Binder variants against a SnoaL-like protein

The target is a SnoaL-like domain-containing protein from Sphingomonadales.

Target sequence: MSAEAALRRTAERYALGADRRDKTLWREVLADDVEITGPGFAIVGREANLGSIDHLAHAFKATRHVVHDQDVTVEGDTARGETRSTAEHRMTGPDGRDLLLVWAIRYQDCWRREGESWKFTRRALIVDWEELRPVGDVGGGAA

Starting binder: PSPELEKIRQELIEQAKGLEGYPRDFILAFLDNAKFDESSKKTLIEMVEAAKKGDKFTLGTLFAV

Computed backbone of the complex, before any changes:
Amino acid sequence: MSAEAALRRTAERYALGADRRDKTLWREVLADDVEITGPGFAIVGREANLGSIDHLAHAFKATRHVVHDQDVTVEGDTARGETRSTAEHRMTGPDGRDLLLVWAIRYQDCWRREGESWKFTRRALIVDWEELRPVGDVGGGAA
Amino acid sequence: PSPELEKIRQELIEQAKGLEGYPRDFILAFLDNAKFDESSKKTLIEMVEAAKKGDKFTLGTLFAV
Repeated sequence: MSAEAALRRTAERYALGADRRDKTLWREVLADDVEITGPGFAIVGREANLGSIDHLAHAFKATRHVVHDQDVTVEGDTARGETRSTAEHRMTGPDGRDLLLVWAIRYQDCWRREGESWKFTRRALIVDWEELRPVGDVGGGAA
Repeated sequence: PSPELEKIRQELIEQAKGLEGYPRDFILAFLDNAKFDESSKKTLIEMVEAAKKGDKFTLGTLFAV
């Protein structure tokens, strides 16, 4: 597997780990010293970042992170680049309606090779825009 | 460490004490684990205001990954 293919695989497993609430997947894709950042702050370390799985589970009925394109540069055992993603978040609004929050994300990513795999050392989210709209289950308006 | 940041941090702790369950647990875990500085003020203030109102929706959307 090329390094570029492995970098994409790591991003896909991050998305699956988030959406499946699978901390084992996240342990496999996050370096021990990873920093994952929002606006002006970072959550430092693999174990601390597993707490974001719990946050997703409490905040949203379901999530779906779709990995689009990547533009990466590999330099020996490190890599950096940008991963574009769409993240959908199912939630219940204040009045009980089903809502979908959609983020257009550009992740600013860094990786380090550890054995046969590439792990995130940094992932910074830039949300370019968002949509909030009604949503429902397949075949059910009120169900 | 800025006195203003410390004041905001302490206010967030106080607001978390008035919450129950996950929102309280999330705020306390965030304060224990996040690295932040002067550029974080806006986010921290938003968290304080959401916590004051019991606005779980806003708290939920601040840190999605």

The structures and the effect of each replacement are inferred from computed predictions, not measured.

Step 1. F63M, in the binder's C-terminal loop, comes out behind in the prediction. Phe63 lies against the target's Phe41 and His55, whereas methionine keeps Phe41 and trades His55 for Ile43. The backbone of binder Gly60 also loses its hydrogen bond to that histidine. A flexible chain may bridge the two target rings less well, and the starting binder remains the parent sequence.

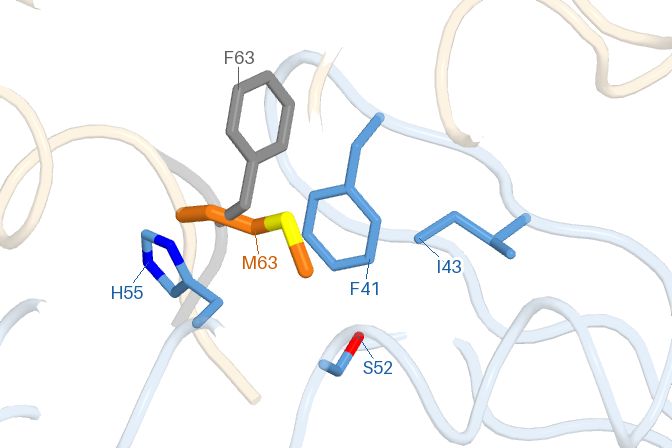
F63M near target Phe41, Ile43, Ser52 and His55, with the old side chain gray, the new one orange and target residues blue. In every panel, a dashed line is a polar contact in that particular model; the text follows the consensus of the predictions, so the two can differ.

Step 2. K35W, in the loop after helix 2, and V65K, at the C-terminus, have a strongly negative predicted effect. In the parent sequence, Lys35 forms a salt bridge with target Glu35, and Val65 nestles against target Trp26, Ser52 and Leu56. The variant cannot be placed reliably. Losing a charge pair and bringing lysine into largely nonpolar surroundings are both plausible costs.

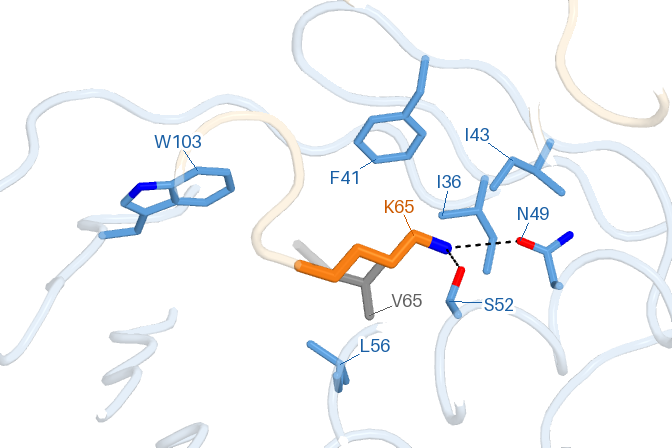
V65K among target Ile36, Phe41, Ser52, Leu56 and Trp103.

Step 3. With K35F and V65Q, the design comes out behind. Phe35 preserves the backbone hydrogen bond to target Ala42 but cannot form the salt bridge. Gln65 gives up valine's packing for hydrogen bonds to target Tyr14 and Ser52. New polar bonds may not repay the cost of removing an amide from water, though either replacement could be responsible.

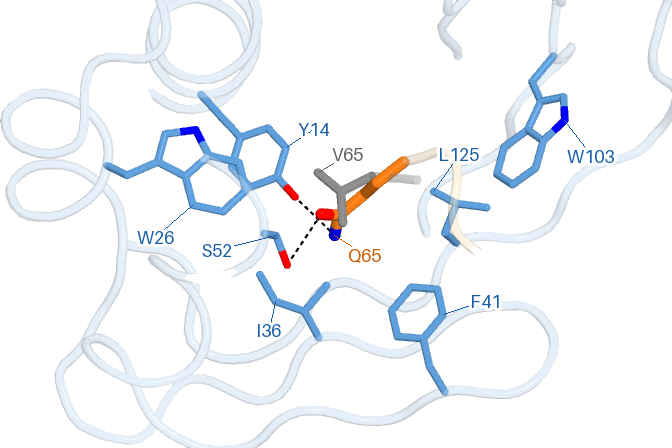
V65Q with target Tyr14, Trp26, Phe41 and Ser52.

Step 4. A64S, in the C-terminal loop, comes out ahead in the prediction. Alanine rests against target Trp103; serine keeps that contact while also touching and hydrogen bonding to target His89. The likely benefit is a hydroxyl that finds a partner with little added bulk. Ser64 joins the parent sequence.

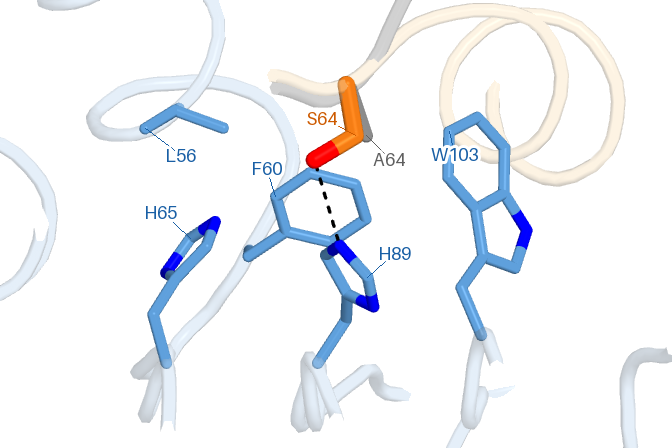
A64S beside target His65, His89 and Trp103.

Step 5. For A34G, in the loop after helix 2, the predicted effect is strongly negative. Ala34 only grazes target Phe41, Ala42 and Ile43, and the variant has no dependable placement, so contacts explain little. Glycine's extra freedom may loosen the backbone that pairs the binder's neighbouring Lys35 with the target strand.

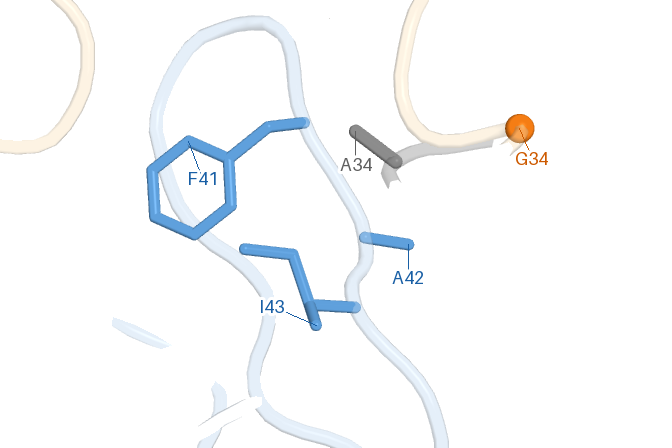
A34G laid onto the parent's pose, near target Phe41, Ala42 and Ile43.

Step 6. Together, F63L and V65F have a positive predicted effect. Leu63 retains contact with target Phe41 and His55 but lets go of Ile43 and Ser52, which Phe63 reaches in the parent sequence. The larger Phe65 touches all four, plus target Leu56. The two side chains may be sharing out one hydrophobic space differently, and both are carried forward.

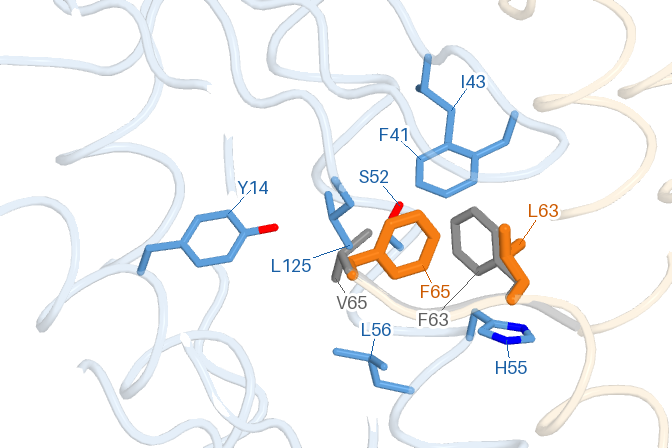
F63L and V65F among target Phe41, Ile43, Ser52, His55 and Leu56.

Step 7. L63F puts the design behind in the prediction. The restored phenylalanine touches only target Phe41, losing the packing and backbone hydrogen bond that Leu63 has with target His55. In this sequence, rings at both 63 and 65 may be awkward to accommodate. The parent sequence keeps Leu63.

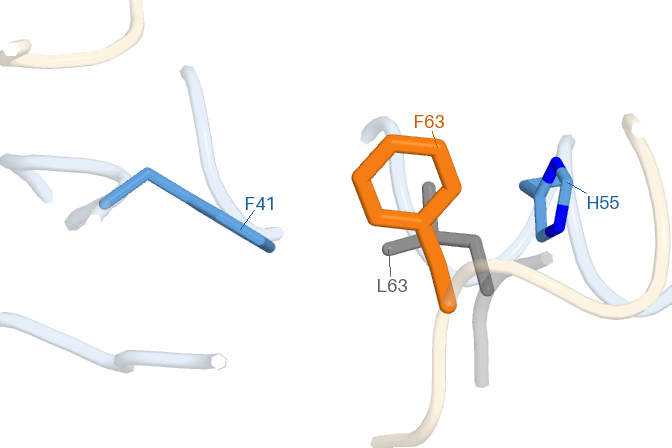
L63F with target Phe41 and His55.

Step 8. F57Y and L59M, both in helix 4, come out far behind. Phe57 sits on a mostly nonpolar target patch of Met91, Gly93, Pro94, Leu99 and Leu132, while Leu59 only brushes the target. Tyrosine's hydroxyl might suit that patch poorly, but the variant's position is too uncertain to tell, and neither replacement is tested alone.

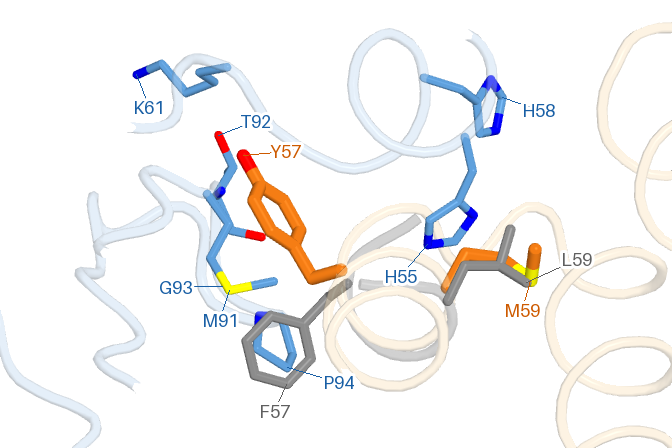
F57Y and L59M laid onto the parent's pose, near target His55, His58, Met91 and Pro94.

Step 9. The predicted effect of F26M, in helix 2, with L59A is strongly negative. Phe26 normally covers Gly51 and His55 on a target helix, where glycine leaves room for a flat ring. No reliable arrangement emerges for the variant. The loss of that ring may matter, as may any support Leu59 gives the binder's own fold.

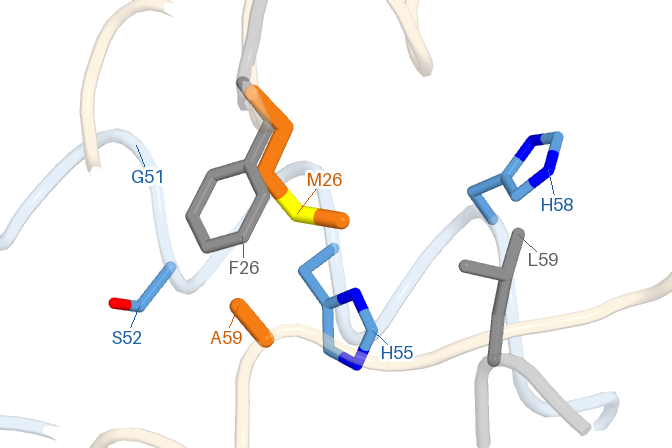
F26M and L59A laid onto the parent's pose, near target Gly51, His55 and His58.

Step 10. Pairing F26L with K56L, in helix 4, leaves the design far behind. Leu26 still meets target His55 but misses Gly51, and Leu56 loses lysine's contact with target His58. Binder Tyr22 also stops packing against His55. Thinner coverage of this target helix is a likely cause, though the two replacements cannot be separated.

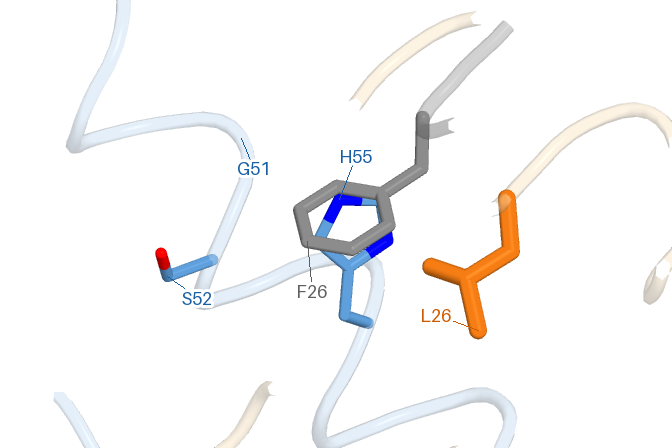
F26L beside target Gly51, Ser52 and His55.

Step 11. G60A, in helix 4, has a large negative effect in the prediction. Gly60 lies just within reach of target Ala59, Phe60, Met91 and Leu101. Ala60 gains a backbone hydrogen bond to target His55, yet binder Pro23, Phe26 and Asn33 all lose contacts. Even a methyl group here may shift the binder enough to disturb helix 2.

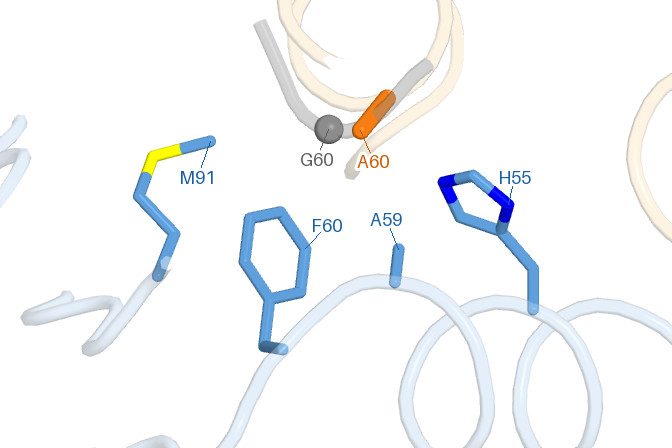
G60A near target His55, Ala59, Phe60 and Met91.

Step 12. A34S combined with F65G comes out far behind. Glycine removes the ring that fills the space among target Phe41, Ile43 and Leu56, and the variant finds no trustworthy position. Emptying that space is a plausible cause, but serine could also unsettle the loop after helix 2.

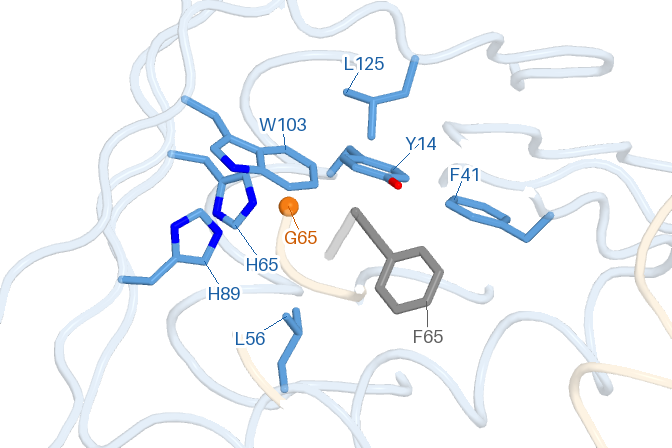
F65G among target Tyr14, Phe41, Leu56 and Trp103.

Step 13. A29W, in helix 2, and S40A, in helix 3, bring the design out ahead. Ala29 has no consistent target contact, whereas tryptophan reaches target Ile43 and Gly51. Binder position 40 only skims target Gly40 with either side chain. The broad new ring offers the more visible explanation, although its contribution is not isolated. Both replacements enter the parent sequence.

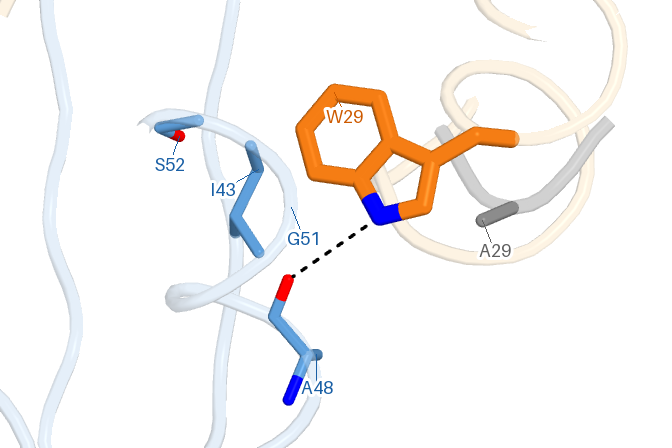
A29W with target Ile43, Ala48, Gly51 and Ser52.

Step 14. For S64A with F65Y, the predicted effect is negative. Ala64 still touches target His89 and Trp103 but loses the hydrogen bond to the histidine. Tyr65 leaves target Ser52, His55 and Leu56 for Gly38 and Leu125, keeping Phe41. Both changes may spoil the seating of the C-terminal loop.

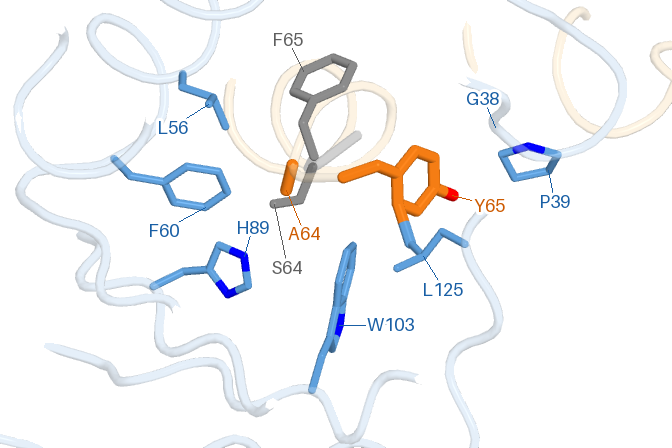
S64A and F65Y near target Gly38, Leu56, His89, Trp103 and Leu125.

Step 15. F65Y alone falls far behind in the prediction. Tyrosine touches only target Ile36, giving up all of phenylalanine's packing and its backbone hydrogen bonds to target Tyr14 and Tyr107. The salt bridge from binder Lys35 also disappears. The added hydroxyl seems hard to fit here, and the milder result alongside S64A suggests that neighbouring replacements do not simply add up.

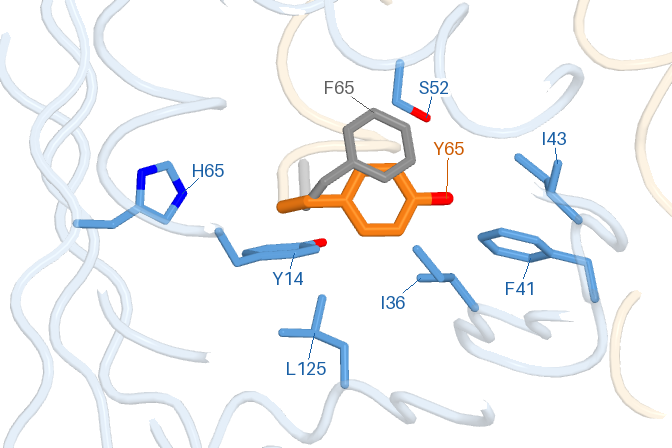
F65Y among target Tyr14, Ile36, Phe41 and Ser52.

Step 16. The predicted effect of L63Q is strongly negative. Leu63 leans on target Phe41 and bonds through its backbone to target His55; glutamine does neither and meets target Ala59 instead. Binder Lys35 loses its salt bridge too. A polar amide is probably a poor partner for the nonpolar face of Phe41.

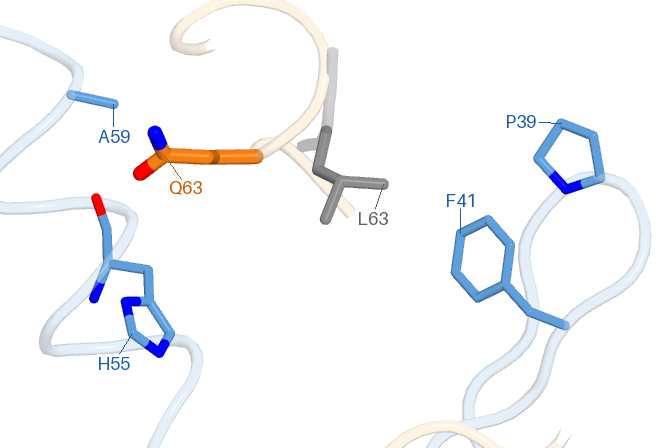
L63Q near target Phe41, His55 and Ala59.

Step 17. L63F, made in the parent sequence carrying Trp29 and Ala40, comes out ahead. The ring keeps leucine's contacts and adds packing against target Ile43, Ser52 and His55, while binder Phe65 leaves target Phe41 and reaches Trp26 and Ile53. The same replacement comes out behind in step 7, so A29W and S40A, singly or together, appear to let both rings fit. Phe63 is kept.

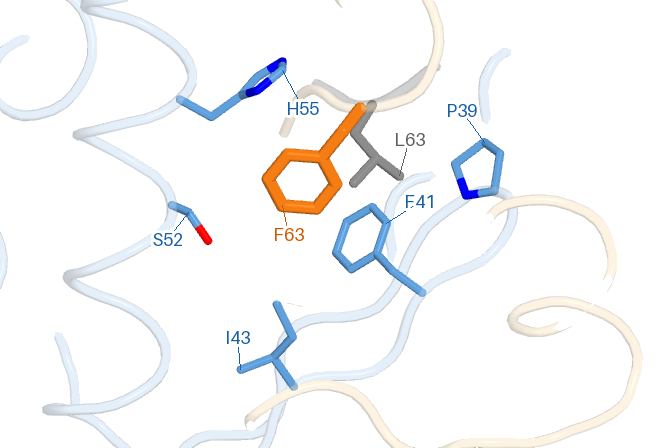
L63F with target Phe41, Ile43, Ser52 and His55.

Step 18. L44A, in helix 3, and F65V have a positive predicted effect. Val65 keeps target Trp26 and Ser52, exchanges Ile53 and Leu56 for Phe41, and bonds through its backbone to target Tyr14 and Tyr107 in place of His65. A compact residue may fit better beside Phe63. Binder position 44 makes no lasting target contact either way, but an indirect contribution remains possible. Both replacements are kept.

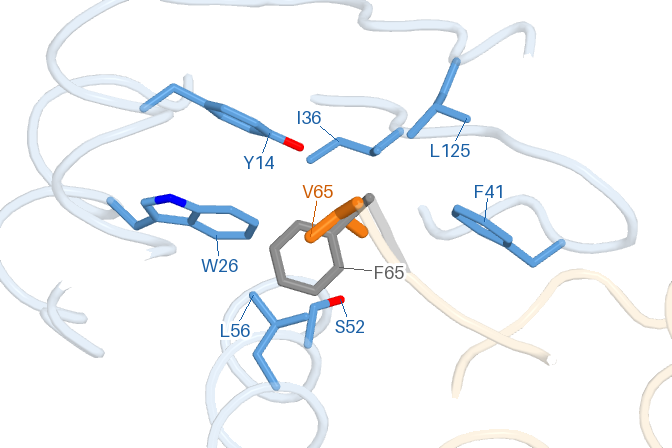
F65V among target Tyr14, Trp26, Phe41, Ser52 and Leu56.

The best design overall is that of step 18, which comes out far ahead of the start in the prediction and differs from it by A29W, S40A, L44A and A64S.

Final binder: PSPELEKIRQELIEQAKGLEGYPRDFILWFLDNAKFDESAKKTAIEMVEAAKKGDKFTLGTLFSV

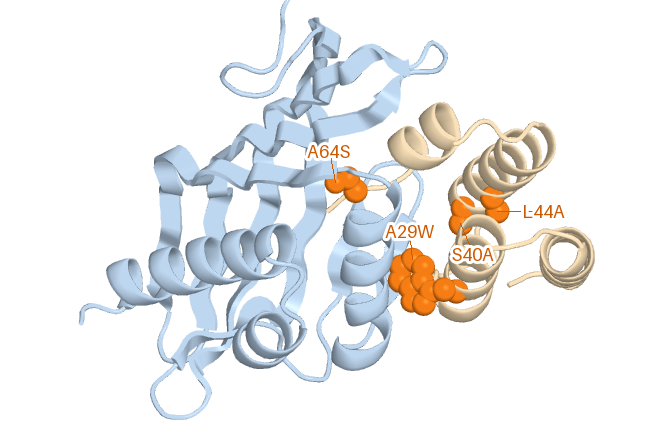
The final complex, with the target pale blue, the binder pale orange and side chains that differ from the start as orange spheres.

In this confidently modelled interface, the predictions favor a C-terminal loop with two hydrophobic residues around a small polar one. Phe63 spans target Phe41, Ile43, Ser52 and His55, Ser64 hydrogen bonds to target His89, and Val65 packs near target Trp26 while offering its backbone to two target tyrosines. Leucine at 63 and phenylalanine at 65 also serve in some sequences, so their sizes are best chosen in context.

Elsewhere, the favored design lays the aromatic side chains of Tyr22, Phe26 and Trp29 along the target helix from Ala48 to His58, with Asn33 at the Ala48 end. Binder Phe30 meets target Phe41, Lys35 pairs with the charge of target Glu35 and the backbone of Ala42, and Thr43 hydrogen bonds to target Gly40. On helix 4, Phe57 and Thr61 cover the nonpolar patch around target Met91.

The predictions also favor keeping Ala34 and Gly60, although both make little contact. They disfavor methionine or glutamine at 63 and tyrosine at 65. Lysine, glutamine or glycine at 65, and the loss of Phe26, Lys35 or Phe57, also look unfavorable, though that evidence comes only from paired replacements.